Substitutions in a minibinder directed at heat shock protein HslJ

The binder covers a surface of heat shock protein HslJ, from Rhodobacterales, that is made mostly of β-strands. One target strand offers its backbone for hydrogen bonding, and beside it lie aromatic and small residues bordered by basic side chains. All structures and effects on binding described here are computed predictions, not measurements.

Target sequence: MKQLALIALILLAACKDETISGYAEDGAVWQLESINGAAFKARATLTFPQPGKIAGSGPCNRYFGKQTAPYPWFSVDGVASTKRACPDMRAESVFFESLRKMTLSEATGATLILSNDAGDQMIFKTSE

Starting binder, 83 residues: SKEEIFEITTKGYTIRGVRELLAKDGDNAIYNLYLYVTDPEGKEEVYKNKVSTFEQAVEHVYDVLKNFMTKEEADEKARFVLN

In silico complex, binder last:
């Protein structure tokens, strides 16, 4: 009994997701609300589909990449995206440029905040 | 004409997928699929293949990507950007 319980505890610890996906609400779709205090005038989303992964939609194109930094650190790398044109391409460039610069994350209930030491900030909300 | 359809960044490299329609018969089409690989210094190489199915396009992208990442990641990214 004690050995089975110890093995279960070890297995749980070995499988613990240390990235933001282990601290954000499972299955949440985070919608971008603002960048640096300015309302974002297009639609962009962010999800954590698996440990170490980030995916979503910019205003024009789908994307996914790696997010392997341990919480509360944050980094996006290895991004793959489609490349269709649409009216919101400038907003999409701002979204991807901002996302690439973020180094910290905070997930609290229905709010996700990404930030960095330069004072940049992205605020996302999930629908409850 | 040529149409850029995806971009992948990895290890300072950029891989851009560009397709060019060669022939079309209803929903069946044959494309040239160009993969422009740009290294961190801006030097570019191109890899071209003819593709007529999703899986042929995936294989072409995968064959390039597997040089930069694991086979599992290469397959995942290839399928993502072409779907």
């Amino acid at each position: 009994m004690k050995q089975l319980a110890l093995i279960a505890l070890i297995l749980l610890a070995a499988c613990k997701d240390e990235t933001i996906s282990g601290y954000a609400e499972d299955g949440a779709v985070w919608q971008l609300e603002s960048i640096n205090g300015a309302a974002f005038k297009a639609r962009a989303t962010l999800t954590f589909p698996q440990p170490g992964k980030i995916a979503g939609s910019g205003p024009c194109n789908r994307y996914f990449g790696k997010q392997t930094a341990p919480y509360p650190w944050f980094s996006v790398d290895g991004v793959a995206s489609t490349k269709r044109a649409c009216p919101d391409m400038r907003a999409e460039s701002v979204f991807f440029e901002s996302l690439r610069k973020m180094t910290l994350s905070e997930a609290t209930g229905a709010t996700l905040i990404l930030s960095n030491d330069a004072g940049d900030q992205m605020i996302f909300k999930t629908s409850e | 004409s040529k149409e850029e359809i995806f971009e992948i960044t990895t290890k300072g490299y950029t891989i851009r997928g560009v397709r060019e329609l060669l022939a079309k018969d209803g929903d069946n089409a044959i494309y040239n699929l160009y993969l422009y690989v740009t290294d961190p210094e801006g030097k570019e190489e191109v890899y071209k293949n003819k593709v007529s199915t999703f899986e042929q396009a995936v294989e072409h992208v995968y064959d390039v990507l597997k040089n930069f990442m694991t086979k599992e990641e290469a397959d995942e990214k290839a399928r993502f950007v072409l779907n």

The binder's first strand pairs with the target between Val79 and Lys83, and its second helix lies over target Phe64 and Ala80. Each variant is made from, and compared with, the working design, meaning the best design up to that point.

I8L+N83W appears to compromise predicted binding severely. Beforehand, binder Ile8 in the first strand rests against target Ala80, while the terminal Asn83 only grazes target Arg62. The variant cannot be placed reliably on the target. Leucine may suit the strand less than β-branched isoleucine, or tryptophan may be too bulky, but the two effects cannot be separated.

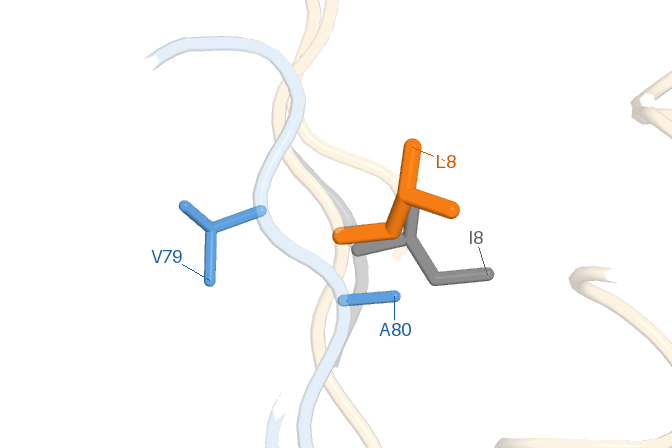
I8L near target Val79 and Ala80, with the old side chain in gray, the new one in orange and target residues in blue. In every panel, a dashed line is a polar contact in that particular model; the discussion ignores those that don't recur across predictions.

The K77Y variant is predicted to bind the target far better, and it becomes the working design. In the second helix, binder Lys77 lies against target Phe64 and Ala80 and hydrogen-bonds to the Gly78 backbone. Tyrosine keeps these interactions and also packs against Gly78, probably because a flat ring fits well over a residue with no side chain. Binder Phe80 gains contact with target Ala80 as Val81 loses it, and binder Thr9 gives up a side-chain hydrogen bond to target Val79.

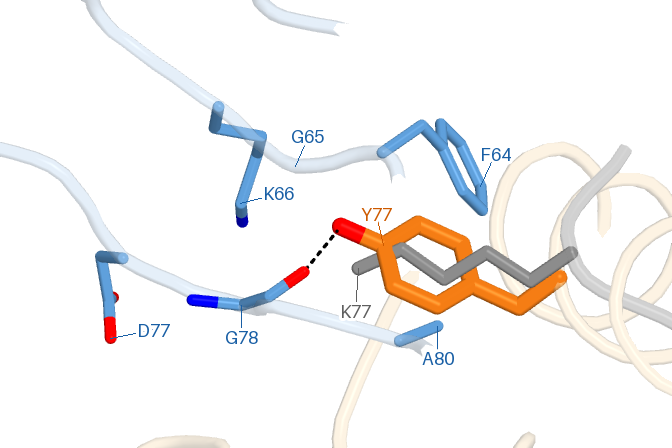
K77Y with target Phe64, Gly78 and Ala80.

For T10L+Y77Q, the computed verdict is much weaker binding. Binder Leu10 settles against target Gly78, and binder Lys11 and Val81 gain contacts with target Asp77 and Ala80, respectively. Gln77 retains the hydrogen bond to Gly78 but no longer packs against it. Loss of the ring is a plausible cause, although it is not tested alone.

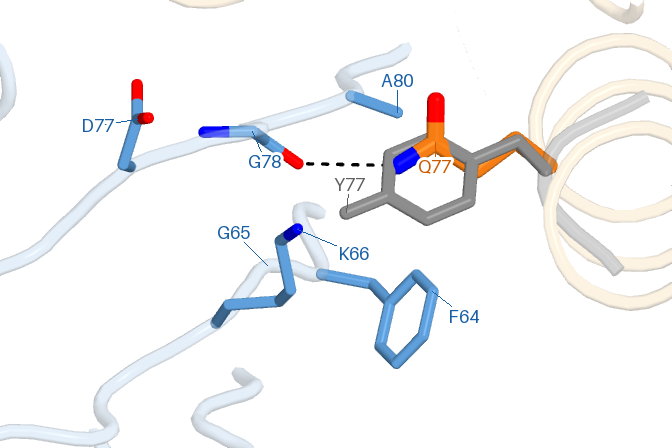
Y77Q with target Phe64, Gly78 and Ala80.

With F6D+T9N, the binder is expected to grip the target far less well. Binder Phe6 only brushes target Ser81 through Lys83, and Thr9 pairs with the backbone of target Val79; after substitution, no dependable binding arrangement emerges. Aspartate and asparagine are both poor strand formers, so either might undermine the pairing.

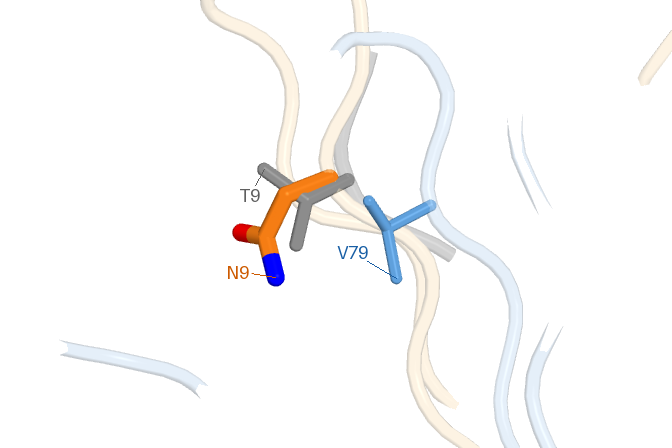
T9N near target Val79, with the variant laid onto the earlier design's pose.

Adding V18T should make little difference to predicted binding, and it is not kept. Position 18 lies in the binder's second strand, where neither valine nor the similarly shaped threonine makes a lasting contact with the target.

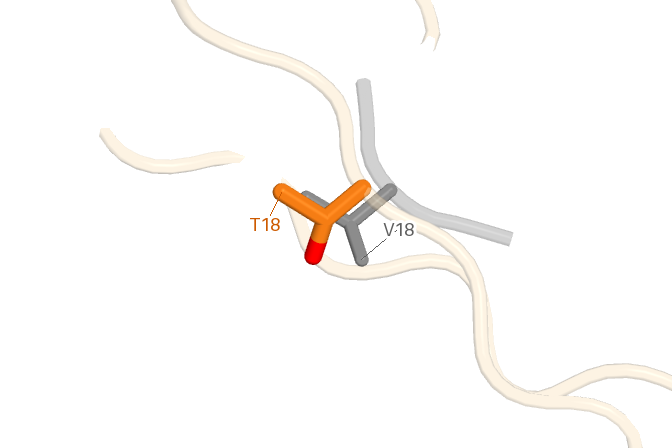
V18T, with no target residue close enough to be drawn.

Following E76N+N83E, the modelled complex is less stable. Binder Glu76 in the second helix forms a salt bridge with target Lys53 and leans on Phe64, whereas neutral Asn76 loses the bridge and hardly reaches the ring. Binder Glu83 only skims target Arg62 and Arg84. The lost charge may matter, but the terminal substitution could also contribute.

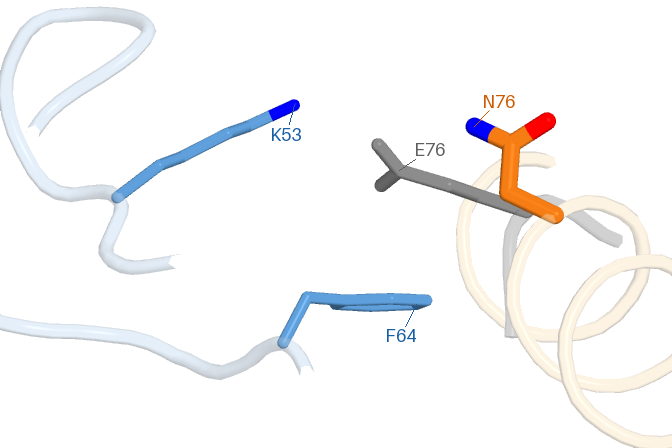
E76N with target Lys53 and Phe64.

F80P appears to weaken predicted binding. Binder Phe80 lies against target Arg62, Tyr63, Phe64 and Ala80, and its backbone hydrogen-bonds to Arg62. Proline keeps only the Phe64 contact, which binder Val81 gains and Glu76 loses. Besides being smaller, proline lacks an amide hydrogen and may distort the end of the helix.

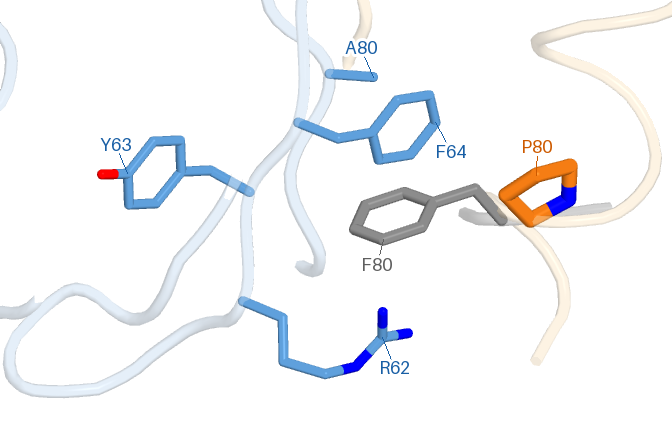
F80P with target Arg62, Tyr63, Phe64 and Ala80.

The E4R variant is predicted to bind the target less well. Binder Glu4, early in the first strand, rests against target Lys83, which arginine scarcely touches. Repulsion between the positive side chains is a reasonable explanation.

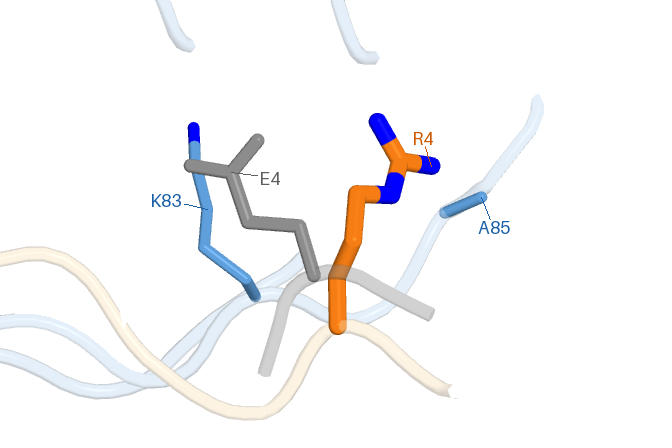
E4R with target Lys83 and Ala85.

For K11R, computed binding holds about steady, and lysine stays. Both basic side chains at this binder loop position make only glancing contact with target Asp77.

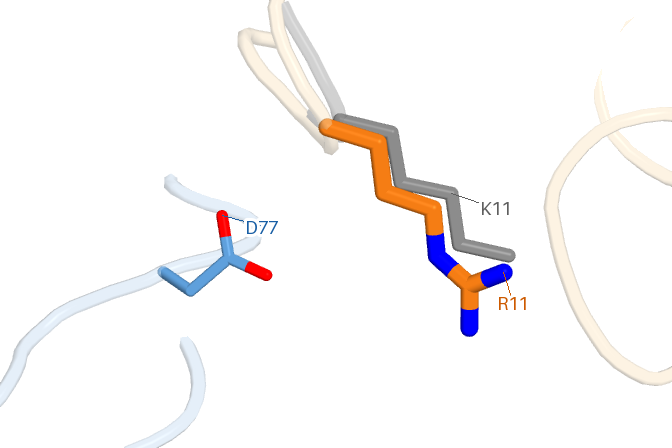
K11R with target Asp77.

With T70S+D75E, the binder is expected to grip about as well as before, and neither substitution is retained. Both are conservative, one in a loop and one in the second helix, and neither position engages the target consistently before or after.

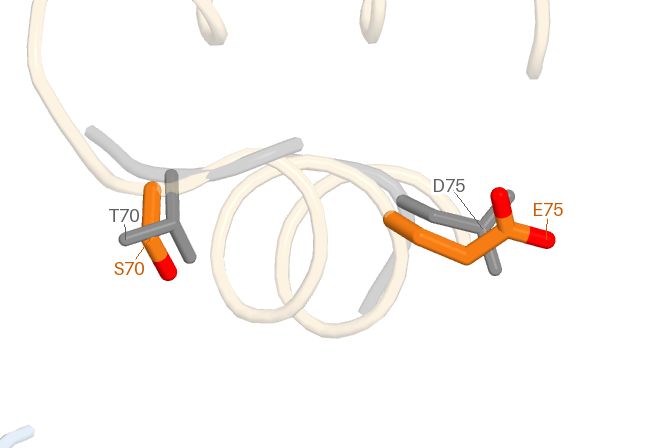
T70S+D75E, with no target residue close enough to be drawn.

Adding E76D+F80R should leave predicted binding about the same, so the working design stands. The shorter Asp76 loses target Lys53 and Phe64, and Arg80 keeps only Phe64. Meanwhile, binder Thr10 and Lys11 gain hydrogen bonds to target Asp77, and binder Val81 meets Phe64. These gains may offset the losses, and neither the salt bridge nor the ring at position 80 seems indispensable.

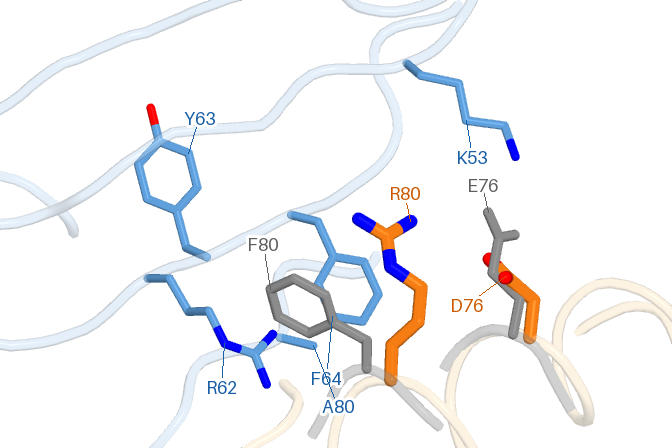
E76D+F80R with target Lys53, Arg62, Tyr63, Phe64 and Ala80.

Following I5E, the modelled complex is about equally stable, and isoleucine remains. Either residue in this binder strand position hydrogen-bonds to target Lys83 from backbone to backbone, which probably explains why such a different side chain is tolerated.

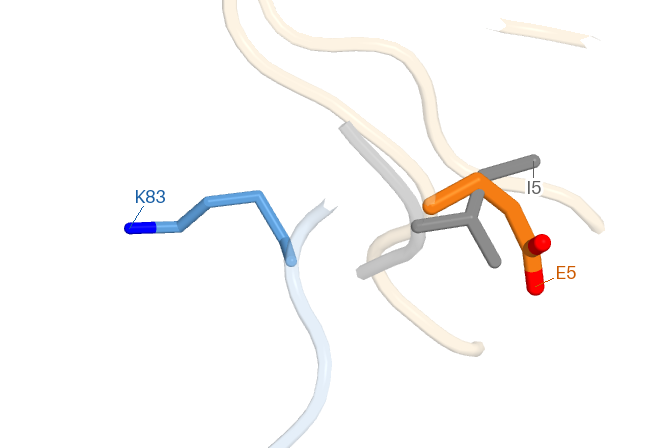
I5E with target Lys83.

E4Q+F80Y appears to compromise predicted binding. Binder Gln4 still lies against target Lys83, but without a complementary charge. Tyr80 stays on target Arg62, Tyr63 and Phe64, loses Ala80, and trades the hydrogen bond to Arg62 for one to the Tyr63 backbone. Either substitution could be responsible.

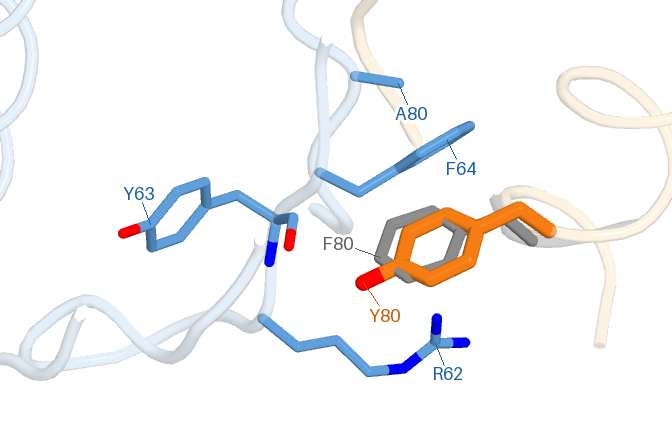
F80Y with target Arg62, Tyr63, Phe64 and Ala80.

The T9I+T10I variant is predicted to bind better and becomes the working design. Binder Ile9 extends its backbone pairing from target Val79 to include Gly78, and reaches Arg100 in a target helix. Ile10 packs against Gly78, which threonine only grazes, and the backbone of binder Lys11 gains a hydrogen bond to target Asp77. Isoleucine preserves threonine's β-branching while adding nonpolar surface, so the pair may seat the strand more firmly.

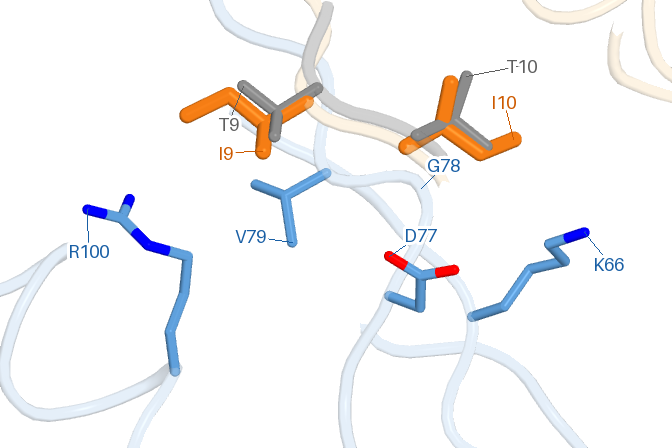
T9I+T10I with target Asp77, Gly78, Val79 and Arg100.

For V18T+I30T, the computed verdict is improved binding, and both substitutions enter the working design. These positions, in the binder's second and third strands, have no persistent target contact before or after, so contacts do not explain the gain. V18T alone is neutral in the earlier background, which hints at a role for I30T or the combination without establishing it.

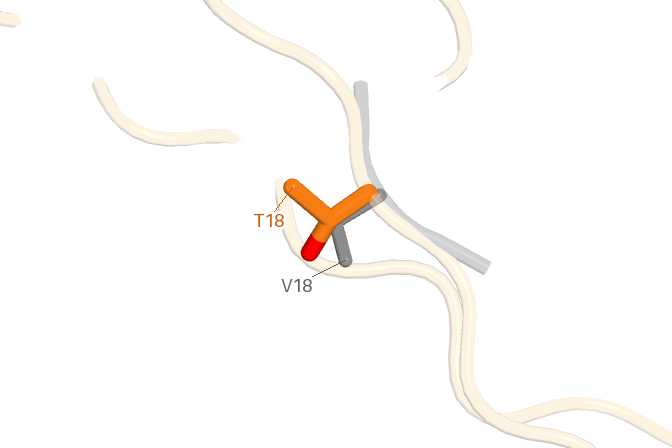
V18T, with no target residue near enough to appear.

With I5S+K11Y, the binder is expected to grip less well. Binder Ser5 keeps the backbone pairing with target Lys83, and Tyr11 keeps the backbone hydrogen bond to target Asp77. The unchanged contacts leave the decline unexplained.

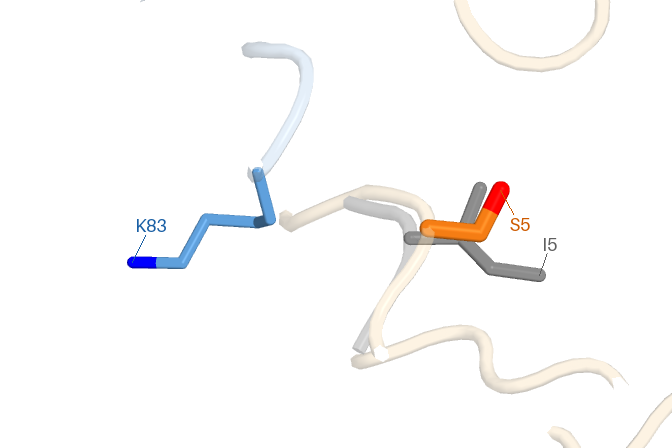
I5S with target Lys83.

Adding Y77I+F80L should make predicted binding far weaker. Binder Ile77 loses target Gly78 and barely reaches Phe64 and Ala80, while Leu80 retains only Phe64. Binder Ile9 also loses target Gly78 and Arg100, and Lys11 loses its bond to target Asp77. Replacing both rings with smaller aliphatic groups may loosen the helix and the neighboring strand together.

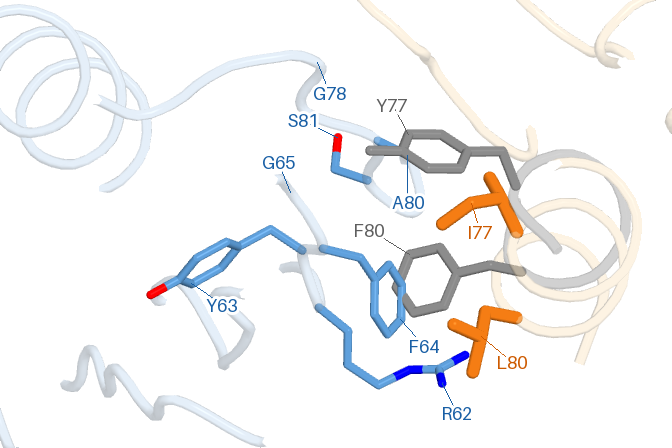
Y77I+F80L with target Arg62, Tyr63, Phe64, Gly78 and Ala80.

The best design overall carries T9I+T10I+V18T+I30T+K77Y. It is predicted to bind far better than the starting binder, and its interface is modelled with confidence.

Final sequence: SKEEIFEIIIKGYTIRGTRELLAKDGDNATYNLYLYVTDPEGKEEVYKNKVSTFEQAVEHVYDVLKNFMTKEEADEYARFVLN

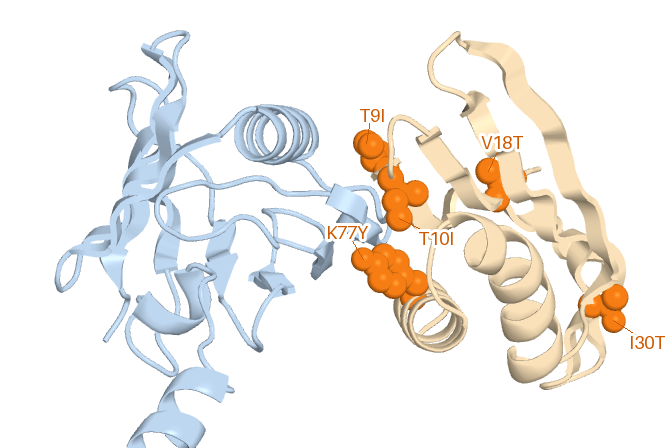
The final complex, with the target in pale blue, the binder in pale orange and side chains that differ from the start as orange spheres.

For this target, the predictions favor a binder strand paired along target Gly78 to Lys83, beside a helix covering target Phe64 and Ala80. Binder positions 5, 7 and 9 supply the backbone pairing, and the backbone at 11 bonds to target Asp77. Nonpolar, β-branched isoleucine suits positions 8 to 10, although 9 and 10 improve the design as a pair and are not separated. In the helix, the clearest preference is for tyrosine at 77, which both covers target Gly78 and hydrogen-bonds to it. Binder Phe80, spread over target Arg62 to Phe64, and Glu76, paired with target Lys53, complete the interface, though E76D+F80R fares about as well.

The predictions disfavor arginine at binder position 4, beside target Lys83, and proline at 80. Paired substitutions also caution against removing the ring at 77, placing poor strand formers at 6 and 9, and combining Leu8 with Trp83. Positions away from the interface deserve attention too, since threonines at 18 and 30 together improve predicted binding without any steady contact with the target.